# Shaping a nanobody against a bacterial DUF433 protein

The starting design is a nanobody (VHH) that rests against a largely helical patch of its target, a bacterial DUF433 domain-containing protein. All structures and binding changes described here come from computation on predicted interfaces, not from measurement.

Target sequence: MSDNDLLSRISIDPNICFGKPCIRGHRIWVSLILDYLAGGTTIEEVLEAYPSIEREDVLACIAYGAEMVRDVFVELPLTKKKEASA

Starting nanobody: QVQLVESGGGLVQAGGSLRLSCAASGSISNIIRMGWYRQAPGKERELVAAILFFGSTDYADSVKGRFTISRDNAKNTVYLQMNSLKPEDTAVYYCNFIAEERIGGRLRLVSYWGKGTPVTVSS

Predicted structure:
Amino acid sequence: MSDNDLLSRISIDPNICFGKPCIRGHRIWVSLILDYLAGGTTIEEVLEAYPSIEREDVLACIAYGAEMVRDVFVELPLTKKKEASA
Amino acid sequence: QVQLVESGGGLVQAGGSLRLSCAASGSISNIIRMGWYRQAPGKERELVAAILFFGSTDYADSVKGRFTISRDNAKNTVYLQMNSLKPEDTAVYYCNFIAEERIGGRLRLVSYWGKGTPVTVSS
Repeated sequence: MSDNDLLSRISIDPNICFGKPCIRGHRIWVSLILDYLAGGTTIEEVLEAYPSIEREDVLACIAYGAEMVRDVFVELPLTKKKEASA
Repeated sequence: QVQLVESGGGLVQAGGSLRLSCAASGSISNIIRMGWYRQAPGKERELVAAILFFGSTDYADSVKGRFTISRDNAKNTVYLQMNSLKPEDTAVYYCNFIAEERIGGRLRLVSYWGKGTPVTVSS
């Protein structure tokens, strides 16, 4: 399945989801789905909690994230092993 | 620690009724879904009924029209009214909540399970 087919499942509309990327037709933020996955939630767990969406909708959120960072650099914390309490 | 506590199971004759209850022992915020599952001996655990935050319900085909799921959001409690019980309904019934939680600074879905309450329907 190509990224273009998956990306068609994502909508950006100023009148829907406060203009943020959402799963088309579901008012569910792409960022919410990606946060769940990054936190260790499986795709199957997402689908159980949100039975109205499909596996391809979750994959579309991942594809959207990949597309957004394809040519963008984000500075990551290096050697930040030591914590400092204020 | 949040624990789910089930009650209302037991032995009942075919055609009878039972009402299962399940409550959390502590506070759970942002519950997305509450549900009941069952597992008969030698079978896989199956969904019986689920209720979403906004009240949408889903039922297994085998229980439609006989079972009713409901919830009391103020008490984080889910109920299963089981009518017209059949011997085929004999199983251990498990309560399940799916909630949004922030763990280690990350948002994730967390599933809570009860220990199960046995239901036996005799002919």

Residues are numbered sequentially along each chain, not by an antibody scheme. The binder's CDR3 loop supplies most of the interface. Its Leu109 lies against target Tyr36, Thr41, Val46 and Ala49, with a backbone hydrogen bond to Thr41. Binder Glu100 and Leu107 also meet target Tyr36, while binder Arg106 and Arg108 touch target Gly39. Further along, binder Ile32, Arg33 and Ile98 gather around target Glu48 and Ala49, and binder Leu52 leans on target Pro51.

Each mutant makes replacements in the best binder so far, the incumbent, and is compared with it.

## 1. Phe53 to Tyr and Glu101 to Ala

Would the nanobody bind better or worse after changing Phe53 to Tyr and Glu101 to Ala?

Result: Better, by prediction, and this mutant becomes the incumbent. Neither position 53 in CDR2 nor 101 in CDR3 touches the target consistently, before or after. The pair adds a hydroxyl and removes a negative charge, but the contacts do not explain the gain.

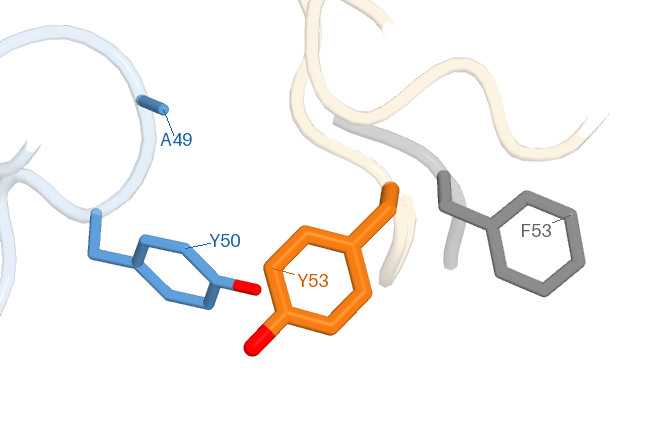
Phe53 to Tyr, with the old side chain in gray, the new one in orange, and target Ala49 and Tyr50 in blue. The close-ups each come from a single predicted structure, whose polar contacts are dashed; the text counts only contacts that most of the models share.

## 2. Ile98 to Met

How does the Ile98 to Met mutant stack up against the incumbent?

Result: Behind it in predicted binding. Methionine keeps this CDR3 position against target Glu48 and Ala49 and also reaches Glu45, but the binder's framework Tyr37 loses its hydrogen bond to Glu48. The longer, more flexible chain may unsettle a spot that compact isoleucine fits.

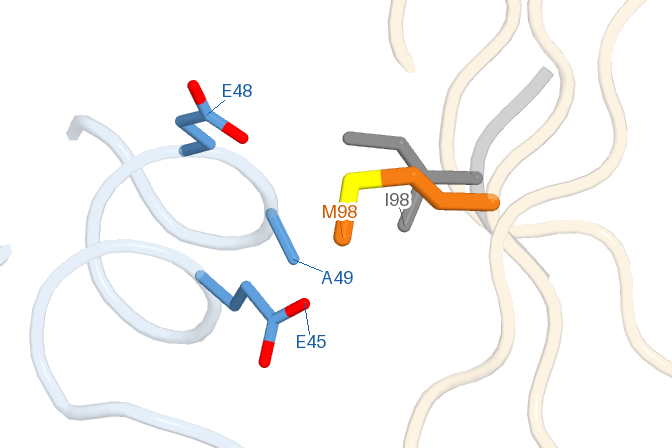
Ile98 to Met beside target Glu45, Glu48 and Ala49.

## 3. Leu109 to Asp

Does Leu109 to Asp reduce the binder's affinity for the target?

Result: Yes, predicted affinity falls sharply. The incumbent's leucine nestles against target Tyr36 and Thr41, whereas the mutant cannot be placed reliably on the target. A short, charged side chain probably pays heavily for shedding water where a nonpolar one sits comfortably.

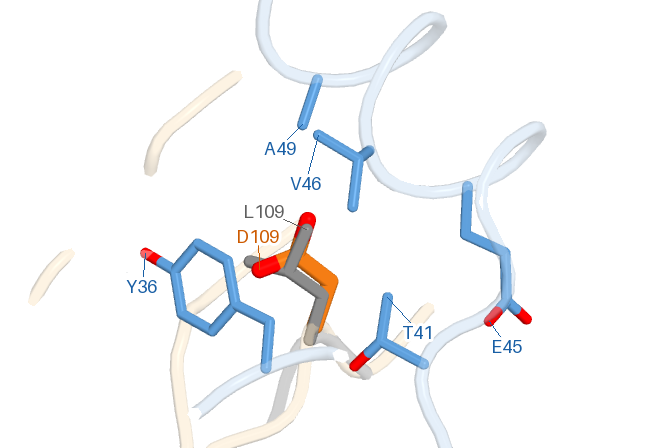
Leu109 to Asp, overlaid on the incumbent's pose, with target Tyr36, Thr41, Glu45, Val46 and Ala49.

## 4. Arg108 to Ile

Would Arg108 to Ile hurt the binder's grip on the target?

Result: Yes, it is expected to weaken binding greatly. In the incumbent, this CDR3 arginine forms a salt bridge with target Glu45. Isoleucine merely rests against target Gly39, so the likely cost is the lost charge pairing with an acidic helix.

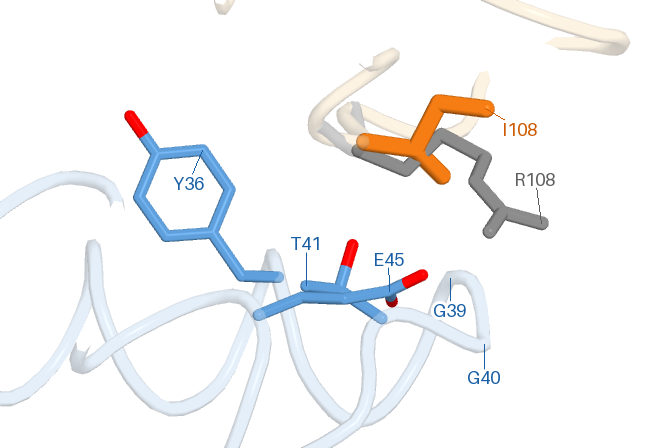
Arg108 to Ile near target Tyr36, Gly39, Gly40, Thr41 and Glu45.

## 5. Arg106 to Ile

Would binding be better or worse after changing Arg106 to Ile?

Result: Worse, according to the model. Both side chains lie against target Gly39, so the contacts leave the loss unexplained. Arginine's charge may simply suit the surroundings, which include target Asp35, better than a hydrocarbon does.

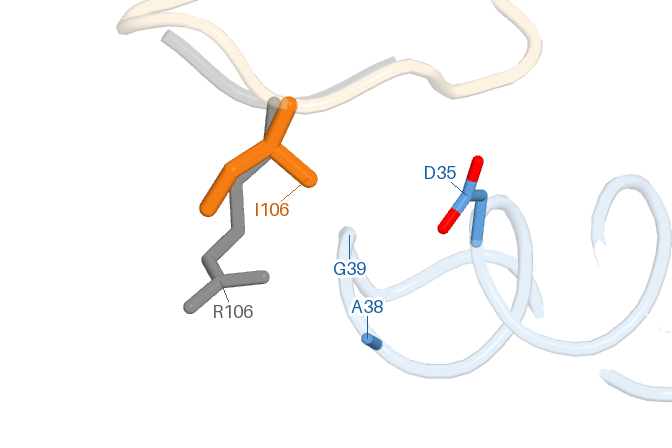
Arg106 to Ile beside target Asp35, Ala38 and Gly39.

## 6. Arg33 to Glu

How does the Arg33 to Glu mutant compare with the incumbent?

Result: Far behind it in computed binding. This CDR1 arginine lies along target Glu48 and forms a salt bridge with it. With glutamate there, no trustworthy bound arrangement emerges, plausibly because attraction has turned into repulsion.

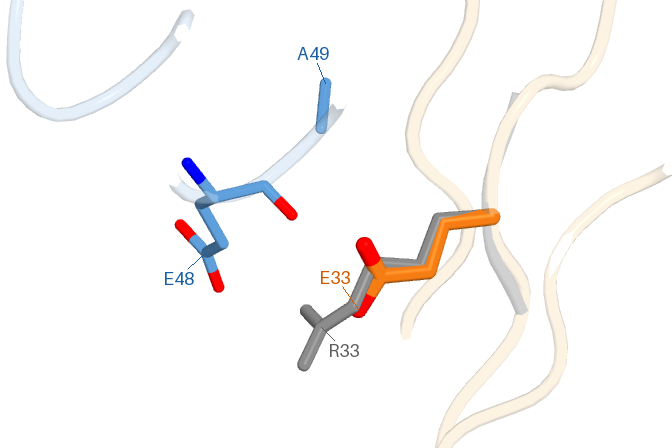
Arg33 to Glu, overlaid on the incumbent's pose, with target Glu48 and Ala49.

## 7. Ile98 to Lys and Leu109 to Ile

Does combining Ile98 to Lys with Leu109 to Ile reduce affinity?

Result: Yes, modelled affinity drops. Lys98 stays against target Glu48 and Ala49 and adds a salt bridge to Glu48. Ile109 keeps leucine's contacts and also touches target Val46 and Ala49. Yet binder Tyr37 loses its hydrogen bond to Glu48, as it does with Met98. Position 98 may dislike long side chains, though either replacement could be responsible. Extra contacts do not guarantee a better design.

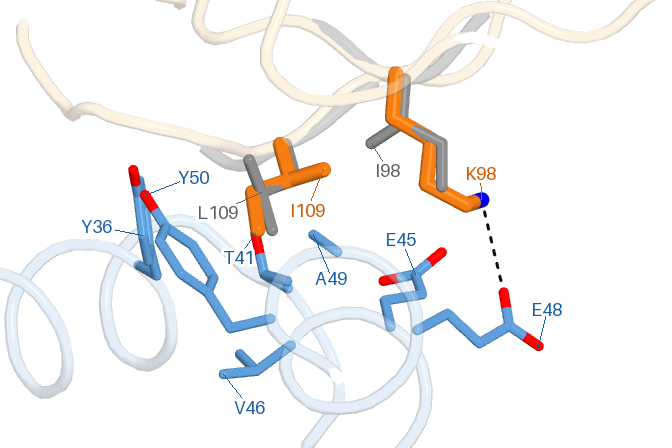
Ile98 to Lys and Leu109 to Ile, with target residues including Tyr36, Thr41, Val46, Glu48 and Ala49.

## 8. Arg33 to Tyr and Leu52 to Tyr

Would Arg33 to Tyr together with Leu52 to Tyr loosen the binder's grip?

Result: Yes, the prediction is weaker binding. Tyr52 preserves the contact with target Pro51, but Tyr33 only grazes target Glu48, giving up the salt bridge. Binder Tyr37 also loses its bond to Glu48. The missing positive charge is a reasonable suspect, although the pair cannot be separated here.

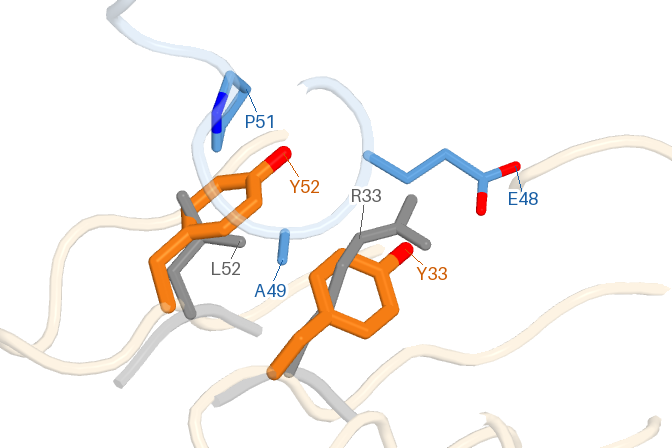
Arg33 to Tyr and Leu52 to Tyr beside target Glu48, Ala49 and Pro51.

## 9. Leu52 to Ala

Would the nanobody bind better or worse after changing Leu52 to Ala?

Result: Better, the model says, and Ala52 is carried forward. The small side chain gives up target Pro51, which binder Arg33 now touches instead of lying along Glu48. The hydrogen bond from binder Tyr37 disappears too, so it is evidently dispensable. Trimming CDR2 may give Arg33 room to settle more favorably.

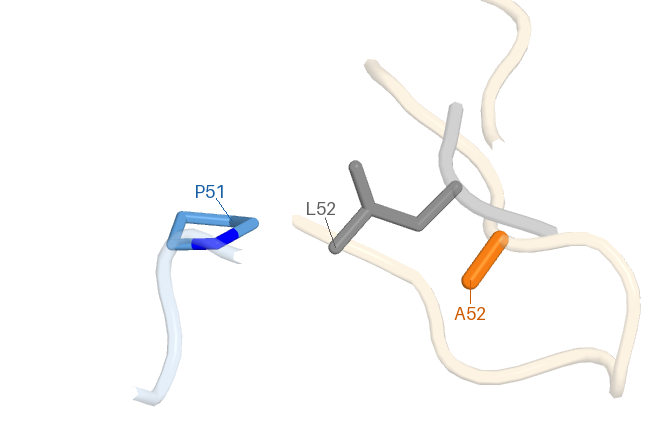
Leu52 to Ala beside target Pro51.

## 10. Glu100 to Ile

Where does the Glu100 to Ile mutant stand against the incumbent?

Result: Far behind it in predicted binding. Isoleucine still touches target Tyr36 but cannot make glutamate's hydrogen bond to it. Elsewhere, binder Arg108 leaves target Gly39, binder Tyr37 regains its bond to Glu48, and binder Arg106 gains a salt bridge to target Asp35 and contact with Ala38. These gains fail to compensate, suggesting that Tyr36 needs a polar partner here.

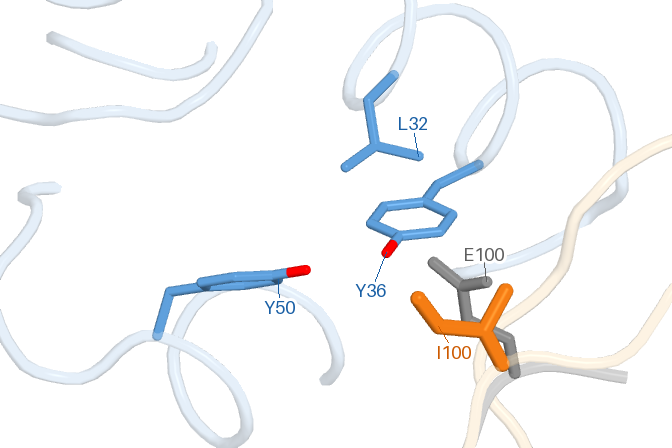
Glu100 to Ile among target Leu32, Tyr36 and Tyr50.

## 11. Phe54 to Asp

Does Phe54 to Asp lower affinity for the target?

Result: No, it raises predicted affinity, and the mutant takes over as incumbent. Neither residue makes lasting contact with the target, but neighboring binder Tyr53 now rests against target Tyr50. The benefit may be indirect, with a small polar residue letting CDR2 present Tyr53 differently.

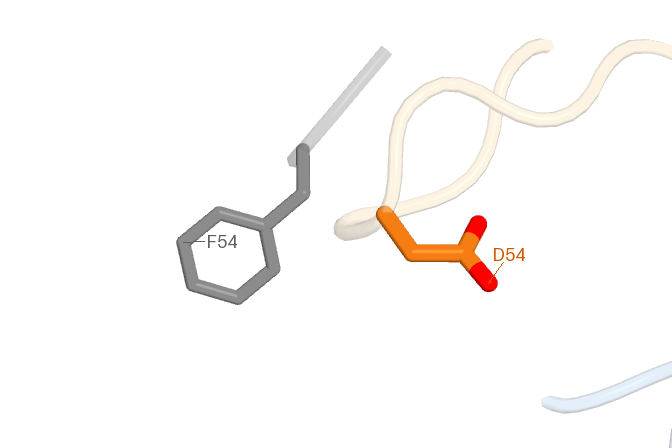
Phe54 to Asp, with no target residue near enough to be drawn.

## 12. Tyr53 to Phe and Val110 to Asp

Would Tyr53 to Phe plus Val110 to Asp hurt the binder's hold?

Result: Yes, computed binding weakens. Without its hydroxyl, residue 53 no longer meets target Tyr50, and binder Ile32 loses touch with target Ala49. Position 110 stays clear of the target in both forms, though a new charge beside Leu109 could disturb CDR3. Either replacement might account for the loss.

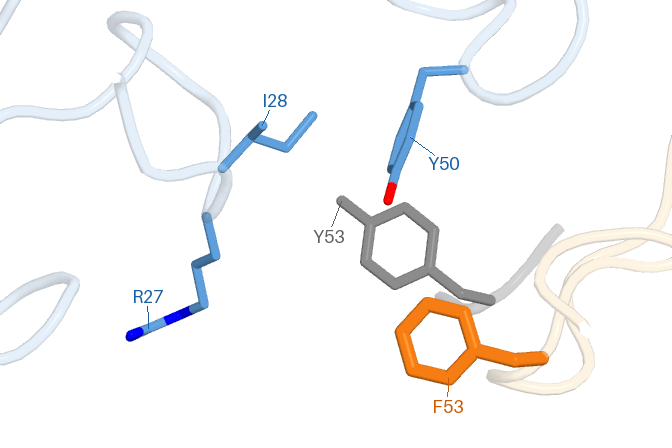
Tyr53 to Phe near target Arg27, Ile28 and Tyr50.

## 13. Tyr53 to Phe and Arg102 to Tyr

Would binding be better or worse with Tyr53 to Phe and Arg102 to Tyr?

Result: Neither; it is predicted to be similar, and the incumbent stays. Phe53 only brushes target Arg27 and Tyr50, position 102 has no stable contact either way, and binder Leu109 picks up target Val46. This hints that Asp110 is the costlier replacement in the previous mutant, unless Tyr102 is offsetting a loss here.

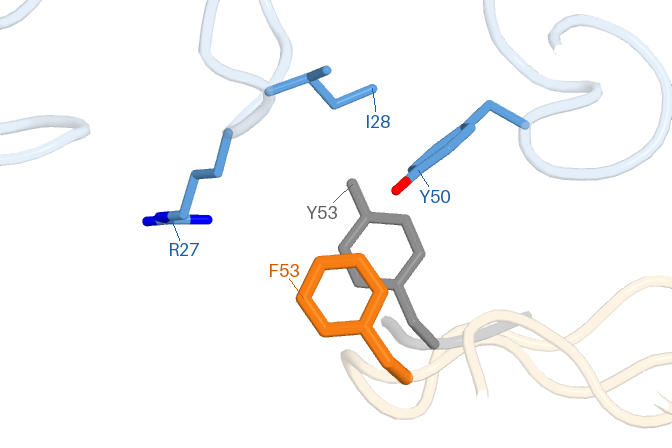
Tyr53 to Phe in this mutant, with target Arg27, Ile28 and Tyr50.

## 14. Leu109 to Phe

How does the Leu109 to Phe mutant measure up to the incumbent?

Result: Far behind it in modelled binding. Leucine sits against target Tyr36 and Thr41, with its backbone bonded to Thr41, while the mutant finds no dependable placement. Phenylalanine is also nonpolar, so its rigid ring is probably too bulky. Taken with Asp109, this suggests that both shape and polarity matter.

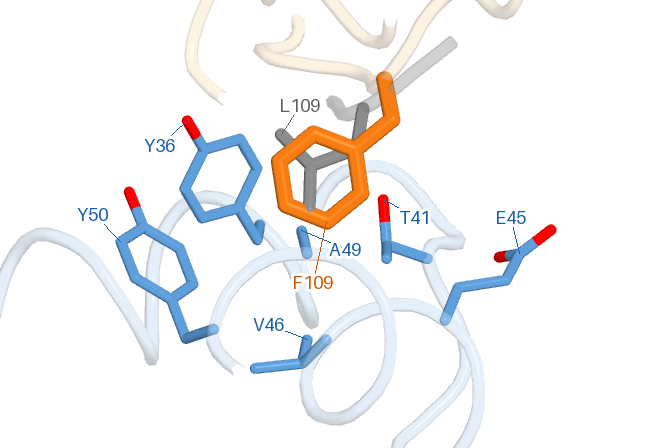
Leu109 to Phe, overlaid on the incumbent's pose, with target residues including Tyr36, Thr41, Val46 and Ala49.

## 15. Ser29 to Gly and Asn30 to Arg

Does pairing Ser29 to Gly with Asn30 to Arg reduce affinity?

Result: No, expected affinity rises, and both CDR1 replacements are kept. Neither original residue engages the target steadily, nor does Gly29, but Arg30 lightly skims target Leu32, Tyr36 and Tyr50. Arginine's reach or glycine's flexibility may help, though such faint contacts cannot settle which.

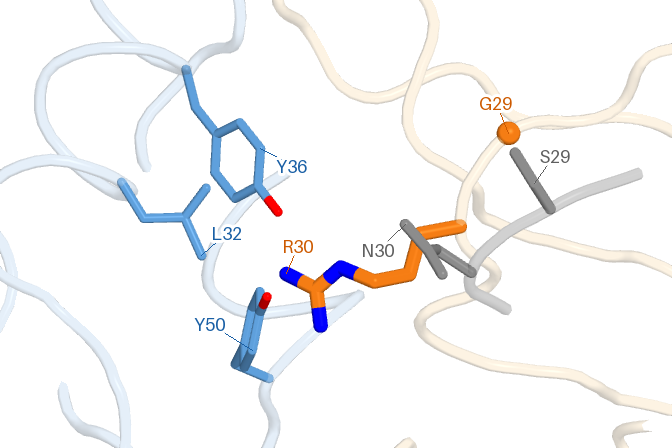
Ser29 to Gly and Asn30 to Arg near target Leu32, Tyr36 and Tyr50.

## 16. Arg102 to Trp

Would Arg102 to Trp weaken the binder's grip?

Result: No, binding is predicted to hold steady, and the incumbent keeps Arg102. Neither side chain has a persistent partner on the target. As with tyrosine earlier, this CDR3 position seems to tolerate an aromatic ring without profiting from it.

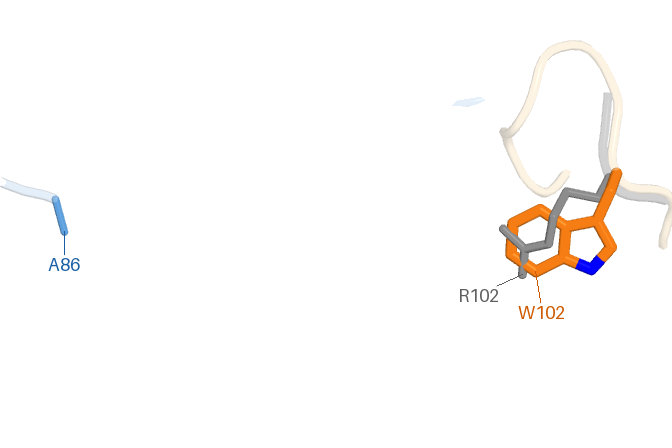
Arg102 to Trp with target Ala86.

## What this target wants from a binder

The best design overall is mutant 15, with predicted binding far better than the start. It carries Ser29 to Gly, Asn30 to Arg, Leu52 to Ala, Phe53 to Tyr, Phe54 to Asp and Glu101 to Ala, and its interface is modelled with confidence.

Final nanobody: QVQLVESGGGLVQAGGSLRLSCAASGSIGRIIRMGWYRQAPGKERELVAAIAYDGSTDYADSVKGRFTISRDNAKNTVYLQMNSLKPEDTAVYYCNFIAEARIGGRLRLVSYWGKGTPVTVSS

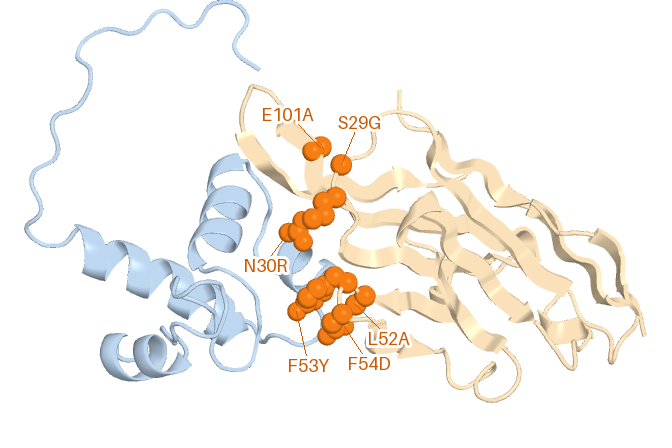
The final complex, with the target in pale blue, the binder in pale orange, and side chains that differ from the start as orange spheres.

The predictions favor preserving the binder's CDR3 core: leucine at 109 against target Tyr36 and Thr41, a hydrogen-bonding glutamate at 100 for Tyr36, and compact isoleucine at 98 over target Glu48 and Ala49. They also favor arginine at binder positions 33, 106 and 108 on this acidic surface. In the final complex, Arg33 and Arg106 hydrogen-bond to the backbones of target Glu48 and Ala38 respectively, and Arg108 lies against Gly39. Binder Ile32 and Leu107 add nonpolar contact, though neither is varied here.

The predicted gains come from around that core: a small residue at 52, aspartate at 54 beside a Tyr53 that ends up against target Ile28 and Tyr50, and the Gly29 and Arg30 pair. The replacements most strongly disfavored are an acid or a bulky ring at 109, a reversed charge at 33, and nonpolar isoleucine in place of Glu100 or Arg108.